Designing a minibinder against an SRPBCC family protein from Virgibacillus

Some protein surfaces are greasy in one place and charged a few residues away, and a binder has to satisfy both. The target here, an SRPBCC family protein from Virgibacillus, has such a site. Bulky nonpolar side chains need nonpolar partners, while nearby acids, a lysine and a histidine need partners of suitable charge or polarity. The binder is a 90-residue minibinder built from three helices. Every structure and every outcome below was computed; nothing was made or tested in a laboratory, so all effects on binding are predictions.

Target sequence: MPSSICERKVDIPIEEIWDFVNDINNWASLVPGYQQHTMINAKQSIWICKGDIGFMEKSVRLSLSVTEWQNPNKIAFTLASTNNHVKGSGYFQAHKLAENQTKMTGSLSITAKGIAGSMINSCLRPFLSKVTADFTDNVIEHIQTRRSAVMQ

Starting binder sequence: DDEELEELEEKLDKIMKKVRDIIKEMLKKGIPISKELRALFNEFMDEADEAEEDDDLDEEELEELIELLEDAFAELKAEYKKNKKKKKKQ

Backbone model:
């Protein structure tokens, strides 16, 4: 099962992270490969994302469903493509280390089914590692930029 | 016939492994996969998805998929040989 986990320690209070990540609309455009999303409700959304796994590039339409919603610590979700040949799950997790320090964890698992599934799955890990790390860093940089832009 | 189908399924698995292995090696070494090869892989994926919409693959479908992958493998080997040490700095 191709998967990736990314951890970062940040000098950001856990509540400030939660205030940002609890609304998909705040971070959707920070997802690598993002093209568009549509909210069905607070926990369900439809996405179009472009993935390049090295030997092919494809836009995939994905349904995202939030399965856990635990303020301020965790959001978990599942993903499925229209034909169910691509399925996945992931989570964002935050752990308070100190008043102004948080450990953030992001995780994404994706598997492909079908005739070519083994070929796709064998190339997914580098892609997932980059997506997970880039997304986590994008979120951190976005929040940190807002925090530091107040004064010179 | 079950025996012929099993033989073709084994052939498909074998060529798919060869293609997968060389793709991974080329990506690891930074050797690009050409636009023509990427189009061929898109064609293979489309054919595979169409074949799977029916319950079982027949011999004709398996042979077509095998031929696509054999063509891809031959071209990948040629690209690998030609491009395995590209100049990266100019």
């Amino acid at each position: 099962m191709p998967s990736s986990i990314c951890e970062r320690k940040v000098d950001i209070p856990i509540e400030e992270i939660w205030d940002f990540v609890n609304d998909i609309n705040n971070w959707a455009s920070l997802v690598p490969g993002y093209q568009q999303h549509t909210m069905i409700n607070a926990k369900q959304s439809i996405w179009i994302c472009k993935g390049d796994i090295g030997f092919m590039e494809k836009s995939v339409r994905l349904s995202l469903s939030v399965t856990e919603w635990q303020n301020p610590n965790k959001i978990a979700f599942t993903l499925a493509s229209t034909n169910n040949h691509v399925k996945g799950s992931g989570y964002f997790q935050a752990h308070k280390l100190a008043e102004n320090q948080t450990k953030m964890t992001g995780s994404l698992s994706i598997t492909a089914k079908g005739i070519a599934g083994s070929m796709i799955n064998s190339c997914l890990r580098p892609f997932l590692s980059k997506v997970t790390a880039d997304f986590t860093d994008n979120v951190i940089e976005h929040i940190q930029t807002r925090r530091s832009a107040v004064m010179q | 016939d079950d025996e012929e189908l099993e033989e073709l399924e084994e052939k498909l698995d074998k060529i798919m492994k060869k293609v997968r292995d060389i793709i991974k090696e080329m990506l690891k070494k930074g050797i690009p996969i050409s636009k023509e090869l990427r189009a061929l892989f898109n064609e293979f994926m489309d054919e595979a998805d169409e074949a799977e919409e029916d319950d079982d693959l027949d011999e004709e479908e398996l042979e077509e998929l095998i031929e696509l992958l054999e063509d891809a493998f031959a071209e990948l080997k040629a690209e690998y040989k030609k491009n395995k040490k590209k100049k990266k700095k100019q």

On the target, the nonpolar part of the site comprises Phe55 and Met56 in a loop, Ile115 in another loop, and Ala116, Met119 and Ile120 on a helix. The polar part includes Asp52, Glu57, Lys58 and His85. In the starting model, the binder met this surface mainly with helices 1 and 2. Binder residues Met16, Ile23, Phe41, Phe44 and Met45 covered nonpolar target residues, while binder Arg38 paired with target Asp52 and binder Glu52 reached the target's 114–115 loop.

The first variant combined M16W and R20S on helix 1 with R38F on helix 2. It was predicted to destabilize the complex severely, and the starting design was kept. Met16 had touched target Ile115 and Met119, Arg20 had touched Met119 and Ser122, and Arg38 had held a salt bridge to Asp52 and a hydrogen bond to the backbone of Gly54. The variant's placement on the target was too uncertain to read new contacts. Phenylalanine cannot replace arginine's charge beside Asp52, which may have contributed, but the three mutations cannot be separated.

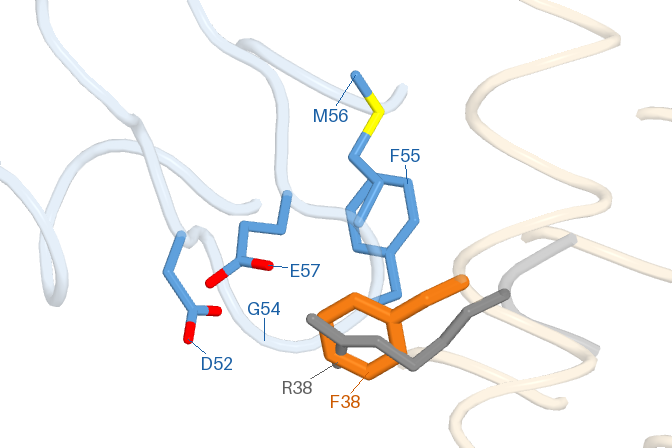
Close-up of R38F, with the old side chain in gray, the new one in orange and target residues Asp52, Gly54, Phe55, Met56 and Glu57 in blue. These views use one predicted model apiece and draw its polar contacts as dashes; some don't hold up in repeat predictions, and the text doesn't count them.

The next variant joined M16S on helix 1, I33L in the loop after it, and F41Y on helix 2. It came out far behind in the prediction, so the starting design stayed in place. Ile33 and Phe41 had both rested against target Phe55, and Met16 against Ile115 and Met119. Again the model gave no dependable position for the new side chains. Serine offers much less nonpolar surface than methionine, a possible part of the loss, though the blame cannot be divided.

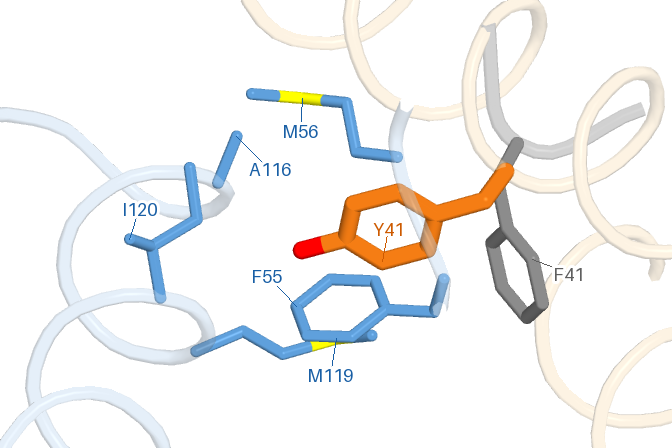
Close-up of F41Y, with target residues Phe55, Met56, Ala116, Met119 and Ile120.

R20L on helix 1 was then paired with E52D on helix 2. The modelled interface improved, and both mutations were carried forward. Leu20 touched the same target residues as Arg20 had, Met119 and Ser122. Asp52 of the binder kept the shorter acid's contacts with His85, Gly114 and Ile115, including the hydrogen bond to the backbone of Ile115. An uncharged side chain may suit target Met119 better than arginine, but the pair was tested together, so neither mutation can claim the gain.

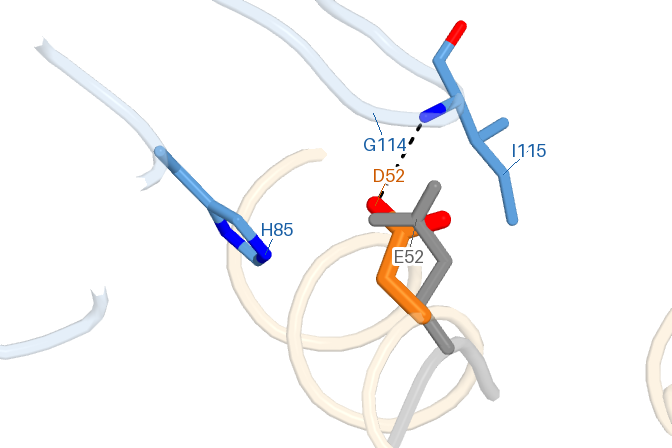
Close-up of E52D, with target residues His85, Gly114 and Ile115.

M45V, on helix 2, was made alone. It was predicted to stabilize the complex, and Val45 joined the best design so far. Met45 had reached target Phe55, Met56, Ala116 and Ile120; Val45 kept only Met56 and Ile120, while the binder's neighbouring Phe44 regained contact with Ala116. The smaller nonpolar side chain may simply fit better here, but a shorter contact list does not itself explain a gain.

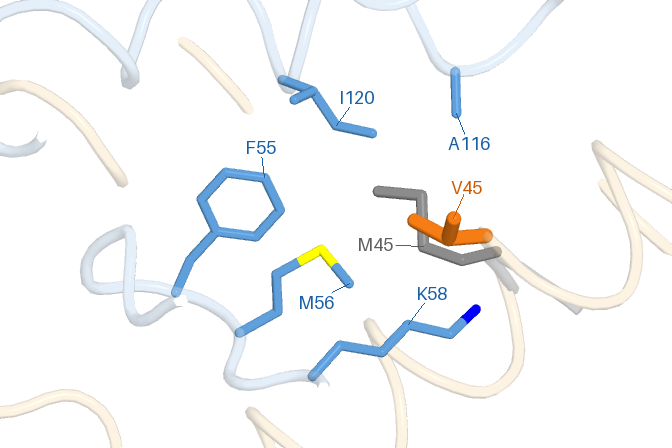
Close-up of M45V, with target residues Phe55, Met56, Lys58, Ala116 and Ile120.

Two helix 1 mutations followed together, L12K and I23G. Predicted affinity decreased sharply, and neither was kept. Lys12 made a firmer contact with target Ile115 than Leu12 had, but Gly23 only grazed Phe55, where Ile23 had sat firmly against it. Glycine has no side chain to cover that aromatic ring, a plausible source of loss, although the effect of L12K was not isolated.

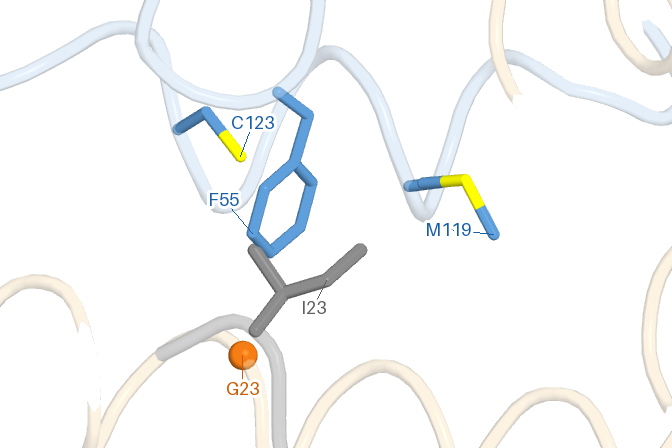
Close-up of I23G, with target residues Phe55, Met119 and Cys123.

R38F returned in a variant with N42F, also on helix 2, and L57V in the loop after that helix. The modelled interaction became much weaker, leaving the best design so far unchanged. Arg38 had by now formed salt bridges with both Asp52 and Glu57 of the target, Asn42 had touched Met56 and hydrogen-bonded to the backbone of Glu57, and Leu57 had rested on Ile115. The new contacts could not be modelled with confidence. Loss of positive charge opposite two acids is a reasonable suspect, but not a proven one.

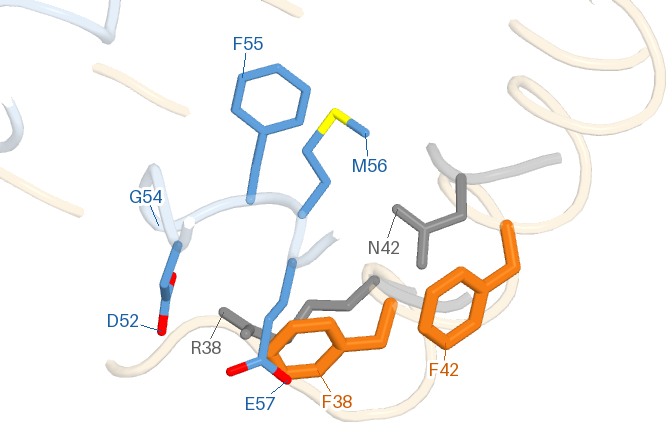
Close-up of R38F and N42F, with the variant laid onto the earlier design's pose and target residues Asp52, Gly54, Phe55, Met56 and Glu57.

L37V changed a helix 2 residue with no steady contact to the target, before or after. Predicted affinity was essentially unchanged, and Leu37 was retained. Around it, Val45 gained Ala116, while Leu27 lost Gly54, Phe44 lost Ala116 and Arg38 lost its hydrogen bond to the backbone of Gly54. Swapping one nonpolar side chain for another away from the target probably had little direct effect.

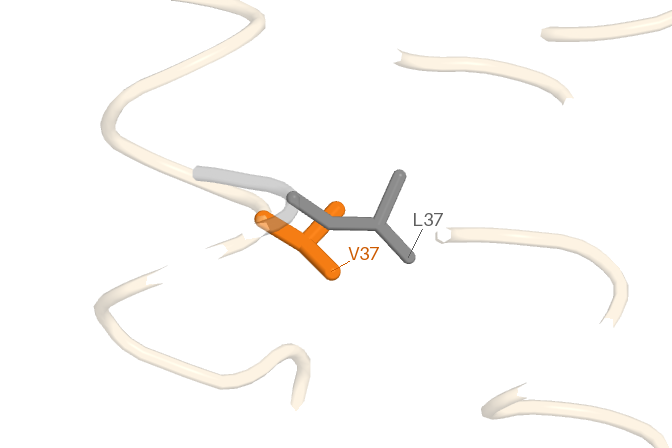
Close-up of L37V, where no target residue is close enough to be drawn.

I33F enlarged a nonpolar side chain in the loop between helices 1 and 2. The prediction put it level with the best design so far, which kept Ile33. Phe33 held the contact with target Phe55 and added Gly54, while elsewhere Leu27 exchanged Gly54 for Cys123 and Phe41 lost Met119. Both side chains are nonpolar, which may be why Phe55 accepted either.

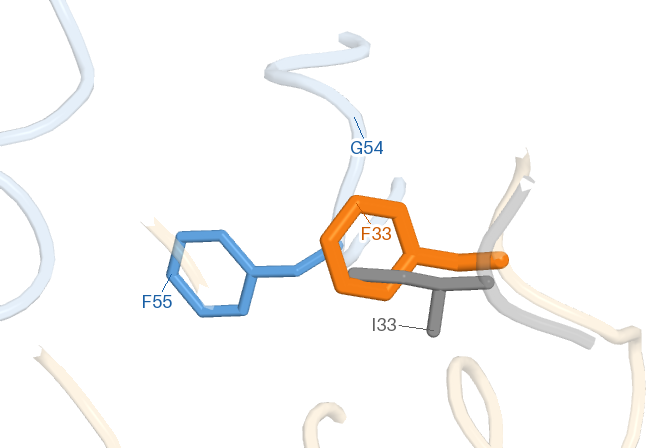
Close-up of I33F, with target residues Gly54 and Phe55.

L20N revisited the helix 1 position where leucine had replaced arginine. The modelled interaction was about as strong as before, and Leu20 stayed. Asn20 still touched Met119 and replaced a nonpolar contact with Ser122 by a hydrogen bond. That polar bond may have offset the smaller nonpolar surface. Leucine and asparagine are both uncharged, so this result fits the idea that charge is unnecessary here.

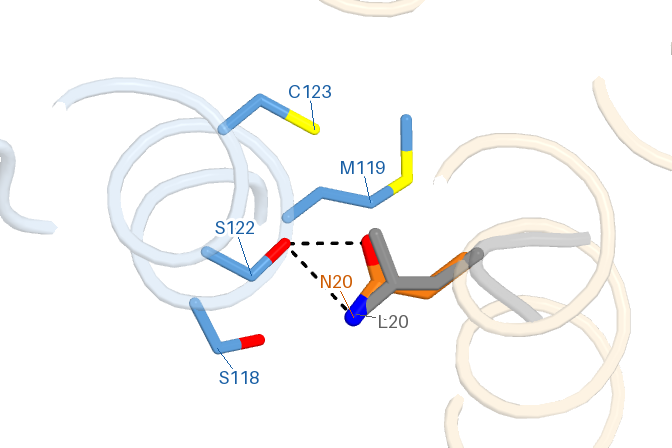
Close-up of L20N, with target residues Ser118, Met119, Ser122 and Cys123.

F44M, a single mutation on helix 2, was predicted to destabilize the complex strongly, and Phe44 was kept. Phe44 had lain against target Ala116; Met44 had only a slight contact with Met119. The binder's Leu65, on helix 3, also lost Ile115, despite a new hydrogen bond from Asp49 to His85. Methionine is nonpolar too, so polarity cannot be the reason; the loss of the aromatic ring may be.

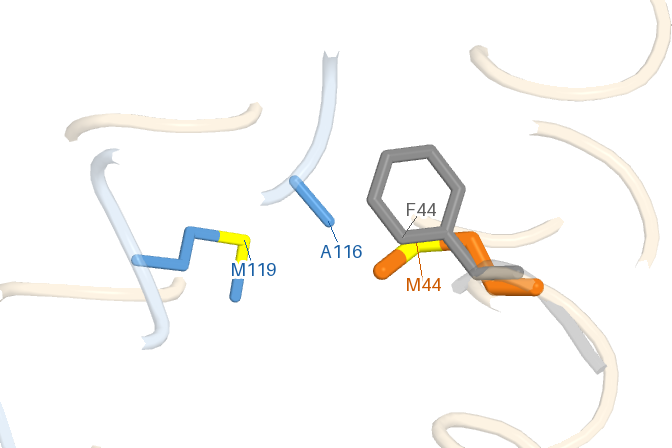
Close-up of F44M, with target residues Ala116 and Met119.

F41Y was now tried by itself. The modelled interface deteriorated badly, and Phe41 remained. Tyr41 touched the same target residues as Phe41, Phe55 and Met119, so the contact list does not account for the size of the loss. The one certain difference is an added hydroxyl group, which may be poorly accommodated among nonpolar side chains.

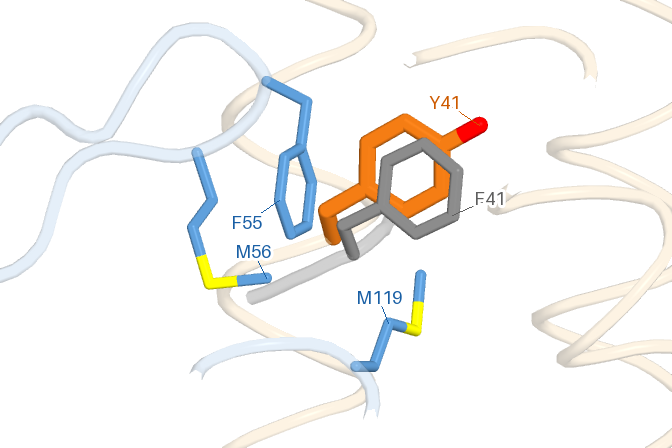
Close-up of F41Y, with target residues Phe55, Met56 and Met119.

L12W and I23F placed two larger aromatic side chains on helix 1. The pair came out far behind in the prediction and was not adopted. Trp12 gained a firm contact with Ile115, and Phe23 touched Met119 and Cys123 as well as Phe55. Yet Leu27 lost Gly54, Phe44 lost Ala116 and Val45 lost Ile120. The added bulk may have disturbed these neighbours, though which mutation mattered more is unknown.

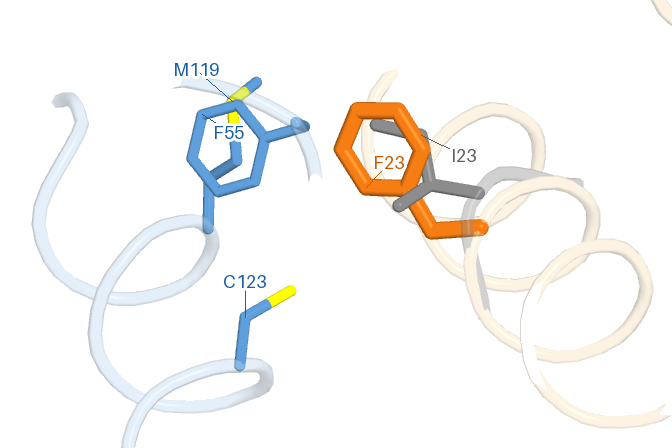
Close-up of I23F, with target residues Phe55, Met119 and Cys123.

M16Q on helix 1, I33F in the following loop and N42L on helix 2 were combined. Predicted affinity increased, and all three entered the best design so far. Gln16 exchanged a contact with Met119 for a hydrogen bond to the backbone of Ile115. Phe33 touched Gly54 and Phe55, and Leu42 moved from Asn42's partners, Met56 and Glu57, to Lys58. Binder Asp49 also gained a salt bridge with Lys58 and a hydrogen bond to His85. I33F alone had changed little, so the gain probably needed M16Q, N42L or the combination.

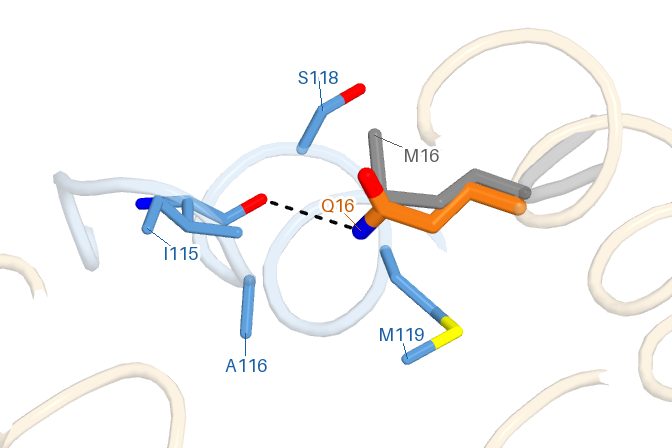
Close-up of M16Q, with target residues Ile115, Ala116, Ser118 and Met119.

E7R and K18A altered two charged helix 1 residues that had no steady contact with the target. The modelled interface neither improved nor deteriorated appreciably, and the original residues were kept. The only listed change was Phe44 losing Ala116. Distance from the target may explain the small effect.

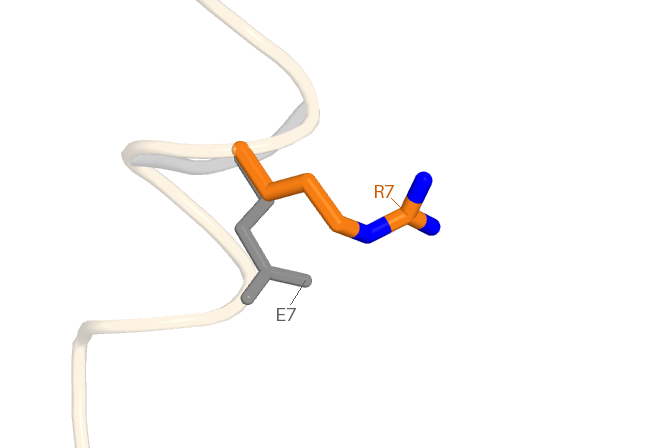
Close-up of E7R, where no target residue is close enough to be drawn.

L27F on helix 1 was joined with D49N on helix 2. The prediction again showed no clear change, and neither was carried forward. Phe27 kept Leu27's contacts with Gly54 and Cys123. Asn49 lost the salt bridge with Lys58 and the hydrogen bond to His85, though it still touched His85. Other binder residues, Asp52 and Glu53, gained contacts with that histidine, which may have compensated.

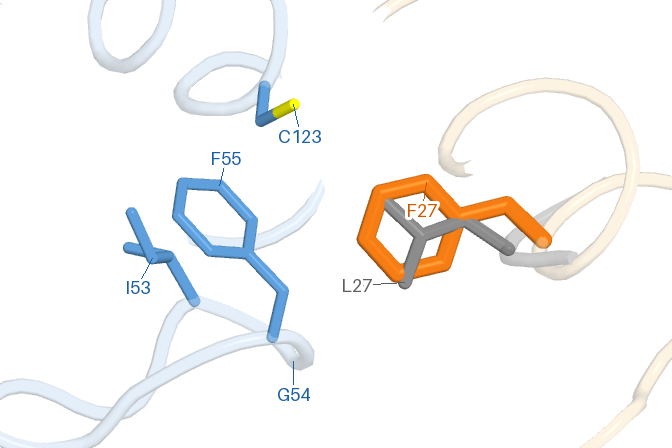
Close-up of L27F, with target residues Ile53, Gly54, Phe55 and Cys123.

D71N removed a negative charge from helix 3, at a position without steady target contact. Predicted affinity stayed about the same, and Asp71 was retained. Phe44 again lost Ala116, as it had in other variants with little overall change, so that one contact is a poor guide by itself. The mutation's distance from the target may explain its small effect.

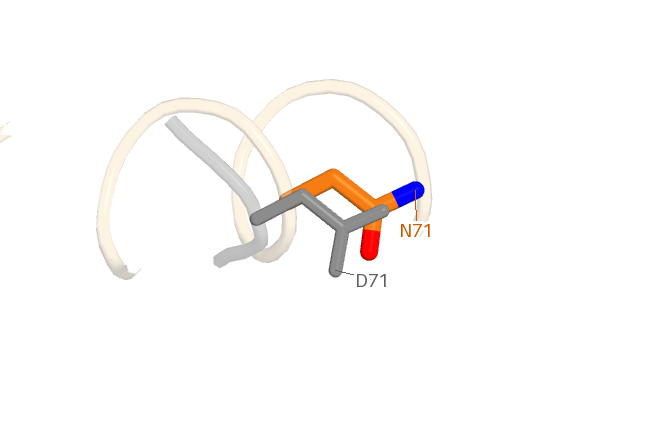
Close-up of D71N, where no target residue is close enough to be drawn.

R38K, A48V and E53D were made together on helix 2. The complex was predicted to be much less stable, and all three were dropped. Lys38 kept Met56 and the salt bridge with Glu57, but lost Asp52, Phe55 and the hydrogen bond to the backbone of Gly54. Val48 still touched Ile115, while Asp53 lost Glu53's hydrogen bond to Asn83 and only brushed His85. Lysine keeps the charge but lacks arginine's larger polar group, which may matter here; the other two mutations could also have contributed.

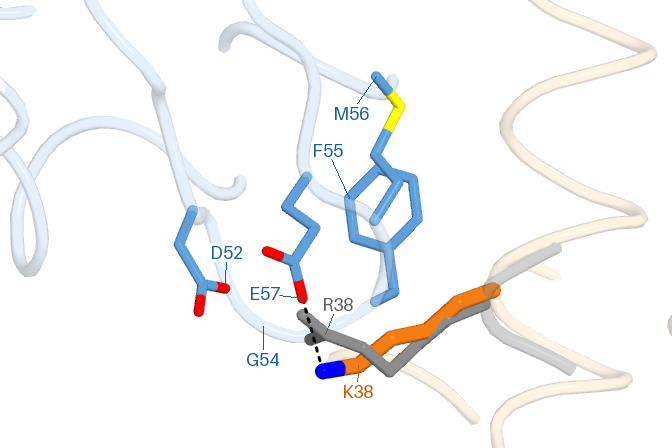
Close-up of R38K, with target residues Asp52, Gly54, Phe55, Met56 and Glu57.

The overall best was therefore the design carrying M16Q, R20L, I33F, N42L, M45V and E52D, predicted to bind far more strongly than the starting design.

Best design sequence: DDEELEELEEKLDKIQKKVLDIIKEMLKKGIPFSKELRALFLEFVDEADEADEDDDLDEEELEELIELLEDAFAELKAEYKKNKKKKKKQ

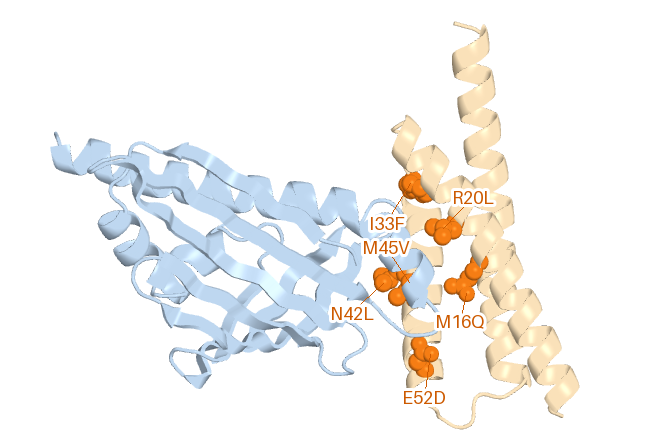
The whole final complex, with the target in pale blue, the binder in pale orange and the side chains that differ from the start as orange spheres.

What the predictions favor is a nonpolar core with charged and polar contacts around it. Phenylalanine is the clearest preference at binder positions 41 and 44: tyrosine at 41 and methionine at 44 were each costly alone. Valine is favored over methionine at 45, against target Met56 and Ile120. At 33, isoleucine and phenylalanine both serve beside Phe55. Position 23 seems to want a mid-sized nonpolar side chain, since glycine and phenylalanine both appeared in much weaker variants, but each had a partner mutation at 12. Position 20 accepts leucine or asparagine near Met119 and Ser122.

Around that core, arginine at 38 is the best-supported choice for Asp52, Glu57 and the backbone of Gly54. Every variant that replaced it fared far worse, though never with that mutation alone. Aspartate at 52 suits the 114–115 loop, and glutamine at 16 and leucine at 42 belong to a successful combination, so their separate worth is unsettled. Aspartate at 49 can pair with Lys58 and His85, yet its replacement by asparagine, alongside L27F, cost little. The predictions advise against adding a hydroxyl at 41, giving up the aromatic ring at 44, or judging a mutation by its number of contacts alone. They also suggest that changes at 7, 18, 37 and 71, away from the target, offer little.